User: The site I want to bind mixes exposed hydrophobic side chains with arginines and lysines, so a partner has to cover greasy surface while accommodating positive charge. It belongs to a TetR family transcriptional regulator C-terminal domain-containing protein from Methylophaga, and my starting point is a 93-residue minibinder.

Target: MIVFLLNTQHSPITRIRHYLEAGLQRIEAGQCKRGCLIGTLGQELSSQNETFRSRLDAVFETWKQQFSRCLQAAIHDGELPDDADIGALAEFLLSGWQGAILRAKMQQNVAPIRAFIHLMFKHVLTNQTARIE

Starting binder: QSLKERFLEFVEVFERITGDEGKDLVEVYKEAVEQTDDEEKLRDLFIDFHFDSPIYFDPKDEEYQKFREASAKIAKDFDEEDAAEIDAFENLQ

How do they meet?

Expert: Mainly through binder helices 2 and 3, with help from helix 5. All structures and outcomes here are computed, so each statement about binding is a prediction from a modeled interface, not a measurement.

User: What does L25Q+E27K do to the binder?

Expert: This mutant is expected to reduce affinity. On binder helix 2, Leu25 originally rests against target Val59, and Glu27 against target Arg55. The mutant has no reliable placement, but a polar amide beside valine and a positive charge beside arginine are both plausible liabilities. The starting design remains the current lead.

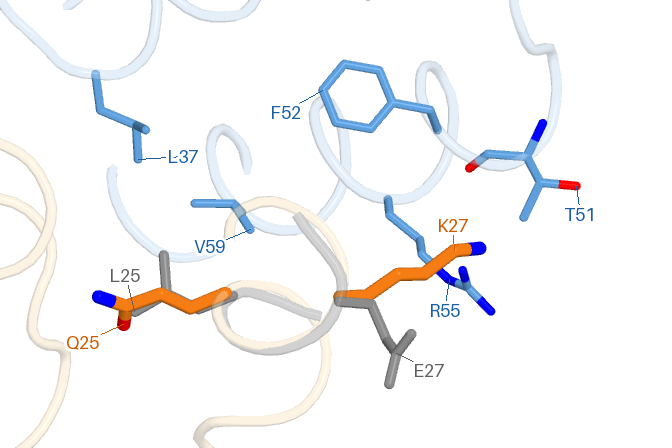
L25Q+E27K laid onto the earlier pose near target Arg55 and Val59, with old side chains gray, new ones orange and target residues blue. These views use one predicted model apiece and draw its polar contacts as dashes; some don't hold up in repeat predictions, and the text doesn't count them.

User: What about D48E+F51W, on helix 3?

Expert: The pair is expected to enhance affinity greatly. Binder Asp48 pairs with target Arg26 and touches target Leu37. The longer glutamate keeps that leucine contact, lies against target Arg34, and hydrogen-bonds to the target's Thr40 and Gly35 backbone. Binder Trp51 retains phenylalanine's contact with target Arg26 and adds packing and a backbone hydrogen bond with target Met1. Extra reach may help, though neither substitution can be credited alone. Both carry forward into the current lead.

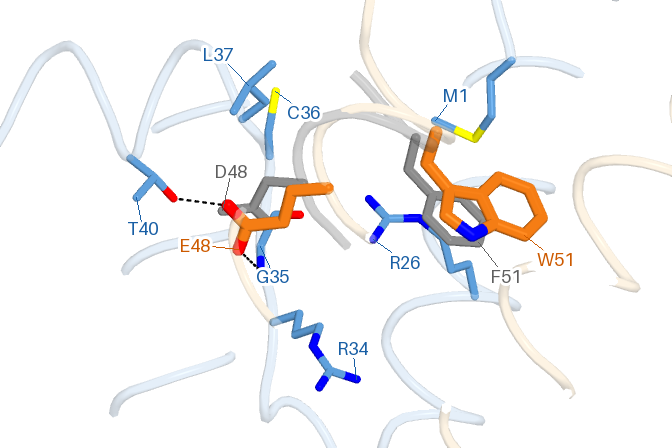
D48E+F51W with target Met1, Arg26, Arg34, Gly35, Leu37 and Thr40.

User: And Q35G+W51F?

Expert: Affinity is expected to fall. Binder Gln35 hydrogen-bonds to target Gln48, whereas glycine makes no lasting contact and may loosen helix 2. Binder Phe51 still finds neighbors, including target Ile27 and Ile101, but binder Asp52 loses its hold on target Cys36 and the Leu37 backbone. Neither change is kept.

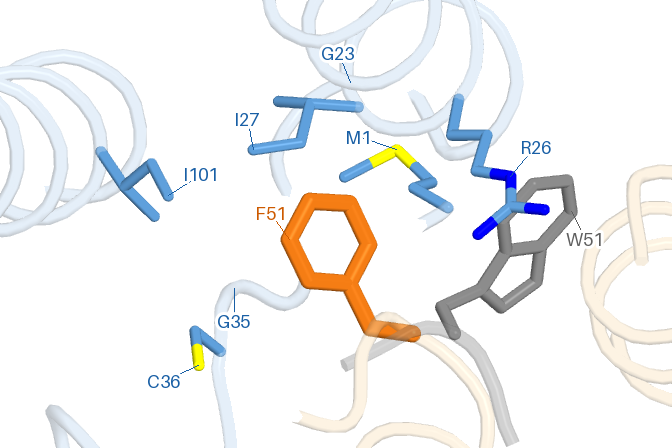
W51F among target Met1, Arg26, Ile27, Cys36 and Ile101.

User: How does D24L+E85R fare?

Expert: It is expected to reduce affinity sharply. In the current lead, binder Asp24 forms a salt bridge with target Arg55, and binder Glu85, on helix 5, forms one with target Arg34. No dependable pose emerges for the mutant. Removing both acids, and turning one into a positive charge, probably spoils the match to these arginines.

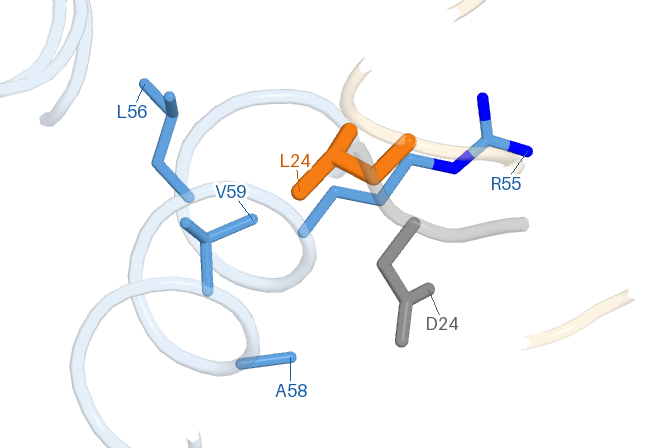
D24L beside target Arg55, Leu56, Ala58 and Val59.

User: What happens with L25I+E85A?

Expert: A large reduction in affinity is predicted. Binder Ile25 touches target Val59 just as leucine does, but binder Ala85 cannot keep the salt bridge to target Arg34, and binder Phe49 leaves target Leu37. The missing charge is a likely cause, although isoleucine's branching could also strain helix 2.

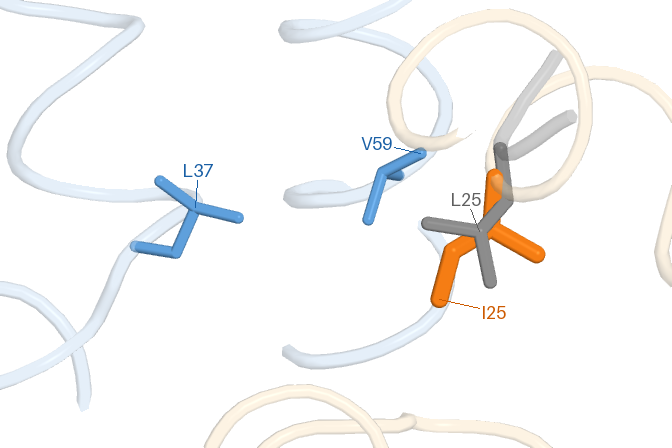
L25I next to target Leu37 and Val59.

User: How about D44N+E48F?

Expert: These helix 3 substitutions are expected to reduce affinity. Binder Asn44 still meets target Arg34, but a hydrogen bond replaces aspartate's salt bridge. Binder Phe48 touches target Leu37 without glutamate's hydrogen bonds to target Gly35 and Thr40. This patch seems to suit carboxylates better than neutral groups.

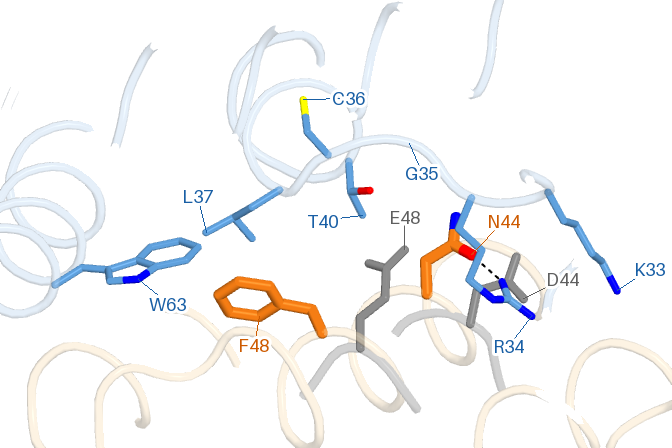
D44N+E48F with target Arg34, Gly35, Leu37 and Thr40.

User: What is the prediction for E31N+D44Y?

Expert: Expected affinity drops steeply. Binder Glu31 normally lies against target Phe52, while binder Asp44 pairs with target Arg34. The mutant cannot be placed with confidence, so its contacts are unknown, but a bulky, neutral tyrosine cannot supply that charge pairing.

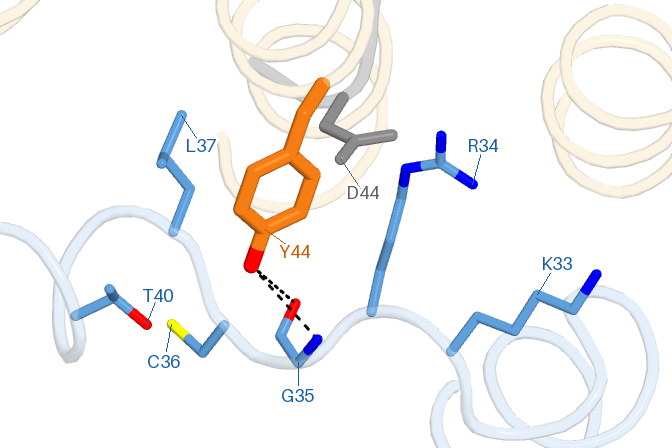
D44Y near target Lys33, Arg34 and Gly35.

User: And I55V+L92I?

Expert: This mutant is expected to enhance affinity substantially. Binder Ile55, on helix 3, has no stable partner, whereas the smaller valine nestles against target Ile2 and Tyr19 and forms a backbone hydrogen bond with target Val3. At binder loop position 92, leucine touches target Phe4; isoleucine instead meets the target's Ala22, Gln25 and Arg26, with a backbone hydrogen bond to that arginine.

The binder also shifts, bringing its Leu25 and Val28 onto target Ile38 and its Glu21 onto target Met1, while its Asp24 leaves target Arg55. Small changes of shape apparently permit a different seating, though their separate effects are unresolved. Both join the current lead.

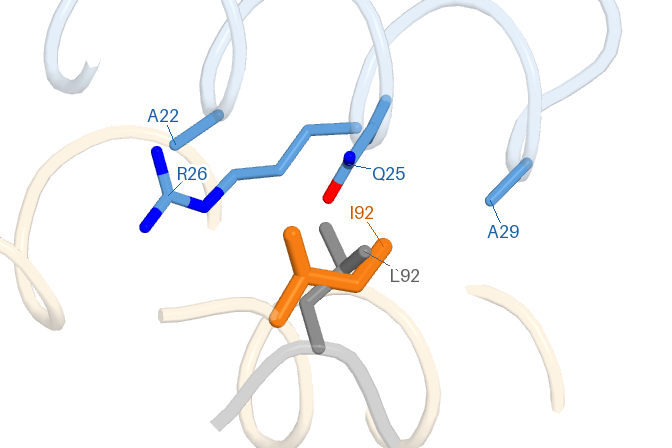
L92I near target Ala22, Gln25, Arg26 and Ala29, with the old binder laid onto the new pose.

User: What does Y29H+A32V do?

Expert: It is expected to reduce affinity markedly. On binder helix 2, Tyr29 covers target Leu37 and Ala32 sits against target Leu41. The mutant yields no trustworthy arrangement. Histidine may cover leucine less well, and valine may crowd a spot that fits a methyl group.

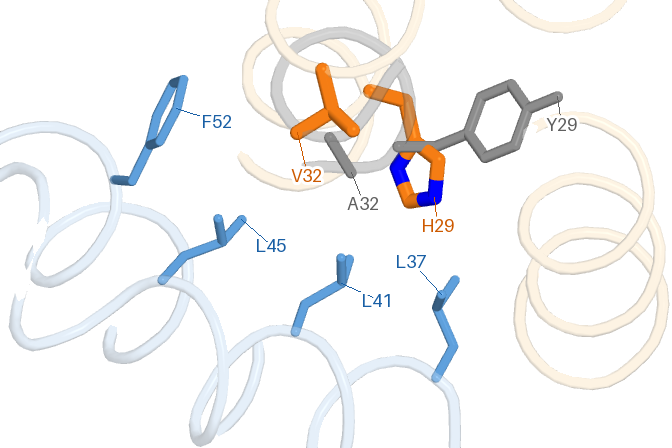
Y29H+A32V facing target Leu37, Leu41, Leu45 and Phe52.

User: What about E31F+A32L?

Expert: Much weaker binding is predicted. Binder Phe31 keeps glutamate's contact with target Phe52 but forfeits the salt bridge to target Arg55 present in the current lead. Binder Leu32 still touches target Leu41, yet the pose moves and binder Val28 comes off target Ile38. Added bulk may displace helix 2.

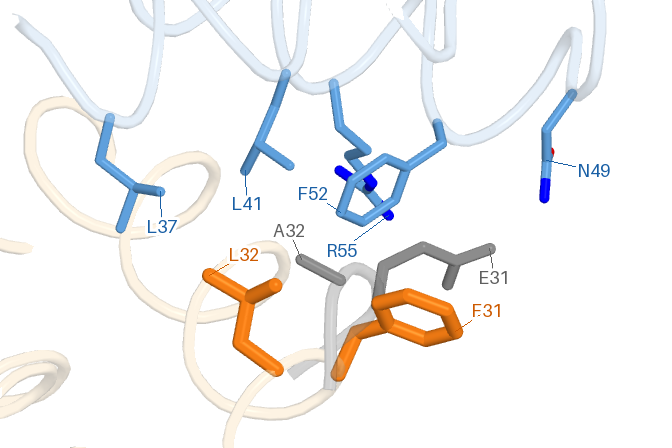
E31F+A32L beside target Leu41, Phe52 and Arg55.

User: How does E21D+A32L compare with the current lead?

Expert: It is expected to reduce affinity. Binder Glu21 hydrogen-bonds to the backbone of target Met1, while the shorter aspartate only grazes target Thr62 and Gln66. Binder Leu32 reaches target Phe52 as well as Leu41, but the binder shifts and its Glu48 loses the bond to target Gly35. An added local contact can come with losses elsewhere.

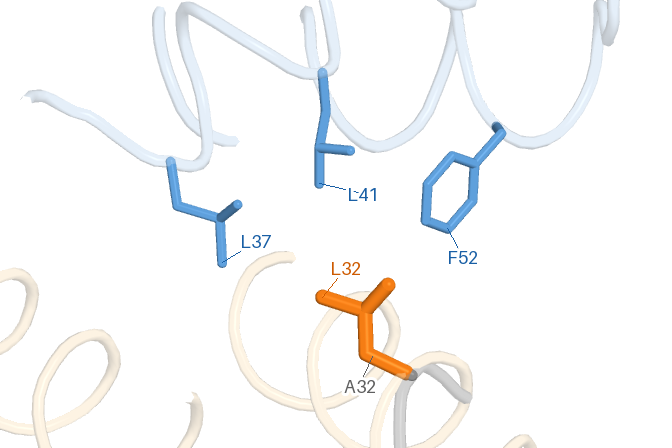
A32L near target Leu37, Leu41 and Phe52, with the old binder laid onto the new pose.

User: And D52L+V55W?

Expert: The expected result is a large loss of affinity. Binder Leu52 meets target Trp63, giving up aspartate's contact with target Cys36 and its hydrogen bond to the target's Leu37 backbone. Binder Trp55 hydrogen-bonds to target Tyr19 and lies against target Trp63 and Phe67, but lacks valine's backbone bond to target Val3. Binder helix 2 also slides off target Ile38. The new packing seems a poor exchange for those backbone bonds.

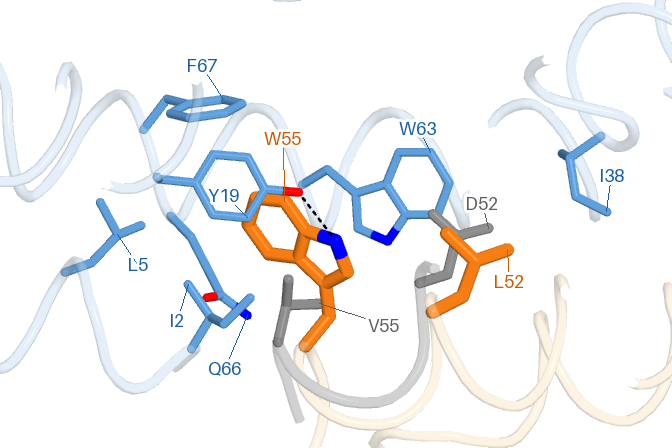
D52L+V55W near target Ile2, Tyr19, Trp63 and Phe67, with the old binder laid onto the new pose.

User: What follows from R6L+Q65K?

Expert: This pair is expected to reduce affinity. Binder positions 6 and 65, on helices 1 and 4, make no persistent target contact before or after. The pose nevertheless changes, separating binder Ala32 from target Leu41 and binder Glu21 from target Met1. The contacts do not explain why.

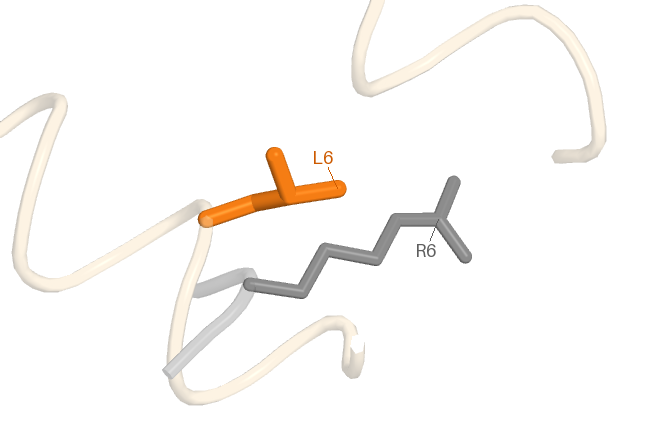
R6L with the old binder laid onto the new pose and no target residue close enough to draw.

User: How about V28L+A32K?

Expert: Predicted affinity falls a long way. Binder Val28 fits among target Ile38, Arg55 and Leu56, with binder Ala32 against target Leu41. No convincing pose is found for the mutant. Both replacements are larger, and lysine brings charge to a hydrophobic contact, so this helix face probably no longer fits.

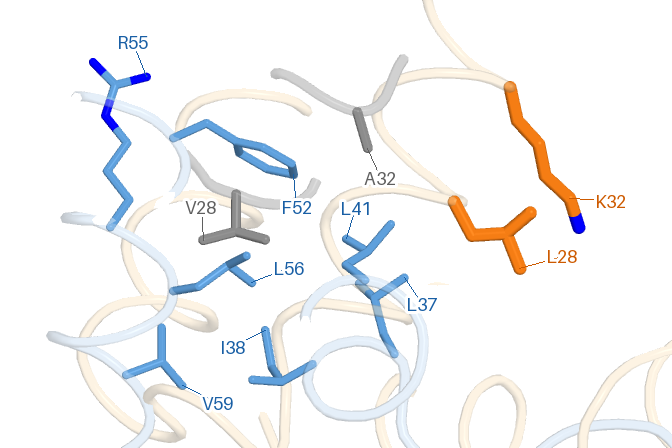
V28L+A32K laid onto the earlier pose near target Ile38, Leu41, Arg55 and Leu56.

User: What does V55F+I92L give?

Expert: It is expected to reduce affinity strongly. Binder Phe55 touches target Thr62 in place of valine's partners, target Ile2, Val3 and Tyr19. Binder residue 92, a leucine again, leaves target Ala22, Gln25 and Arg26 and returns to target Phe4. The helix 2 contacts with target Ile38 also vanish, suggesting that one or both positions govern how the binder sits.

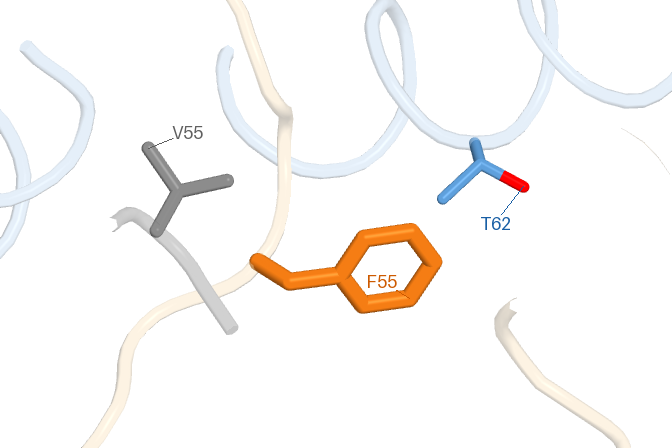
V55F beside target Thr62, with the old binder laid onto the new pose.

User: And L25M+L45K?

Expert: A major reduction in affinity is expected. Binder Met25 contacts target Val59, where leucine contacts target Ile38. On helix 3, binder Leu45 only brushes target Leu37 and Leu41, and its lysine replacement lies against the former, perhaps putting charge in too greasy a place. In the shifted pose, binder Glu31 loses its salt bridge and binder Glu48 its bond to target Thr40.

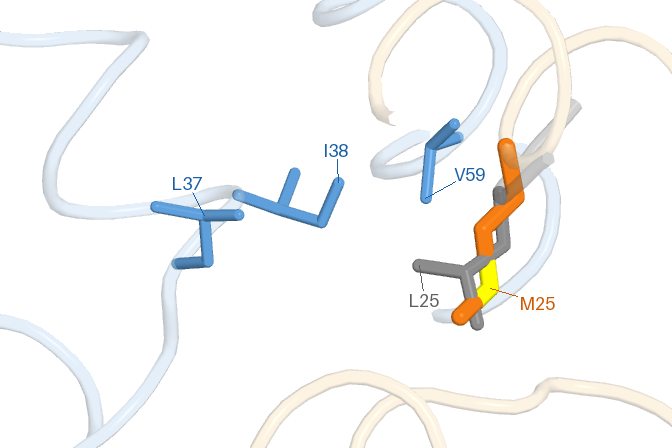
L25M with target Leu37, Ile38 and Val59.

User: What happens with E48Q+F49I?

Expert: Together they are expected to reduce affinity considerably. Binder Gln48 stays against target Arg34 and Leu37 but lacks glutamate's hydrogen bonds to target Gly35 and Thr40 and its salt bridge to target Lys105. Binder Ile49 loses phenylalanine's contact with target Leu37. Glutamine is about the size of glutamate, which points to charge, though the missing ring may matter too.

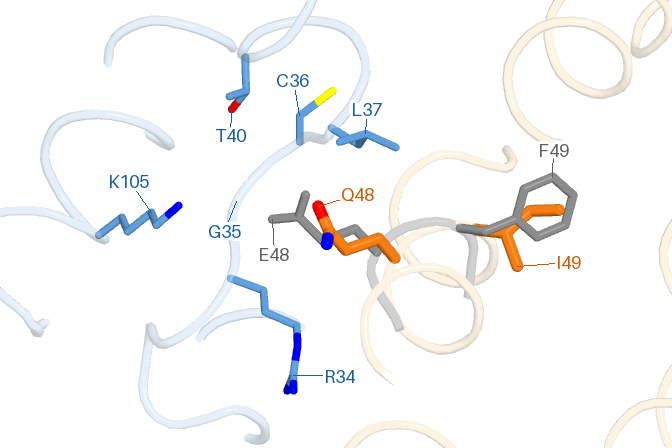
E48Q+F49I near target Arg34, Gly35, Leu37, Thr40 and Lys105.

User: Which design comes out best overall?

Expert: The one carrying D48E+F51W+I55V+L92I. Its interface is modeled with confidence, and its predicted affinity is far above that of the starting binder.

Final binder: QSLKERFLEFVEVFERITGDEGKDLVEVYKEAVEQTDDEEKLRDLFIEFHWDSPVYFDPKDEEYQKFREASAKIAKDFDEEDAAEIDAFENIQ

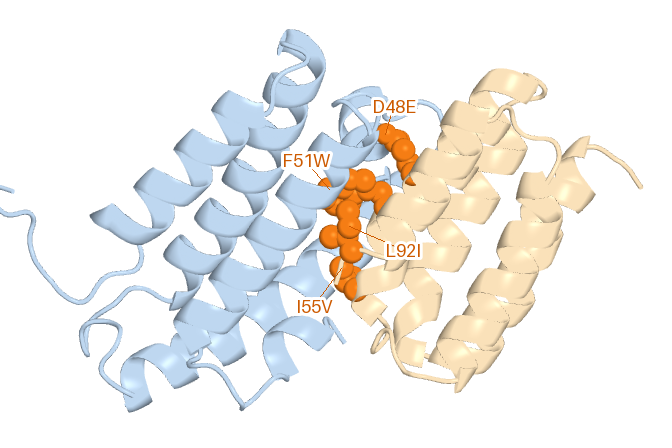
The whole final complex, with the target pale blue, the binder pale orange and the side chains of D48E+F51W+I55V+L92I as orange spheres.

User: So what does this target want from a binder?

Expert: The predictions favor a helix 3 that combines acids with fitted hydrophobic groups. Binder Glu48 engages target Gly35, Thr40 and Lys105, while binder Asp52 bonds to the backbone of target Leu37 and binder Phe49 covers that leucine. Binder Trp51 settles among target Arg26, Ile27, Trp97 and Ile101. Compact, branched Val55 and Ile92 on the binder are favored as a pair.

On binder helix 2, the preferred face has Leu25, Val28, Tyr29 and a small Ala32 against target Leu37, Ile38 and Leu41. Acids surround this packing: binder Asp44, Asp82 and Glu85 pair with target Arg34, binder Glu31 pairs with target Arg55, and binder Glu21 reaches target Met1.

The predictions disfavor removing those acids where that is tried, enlarging binder positions 28, 32 or 55, and placing lysine against the target's leucines. Because every mutant changes two residues, these preferences for single positions remain inferences.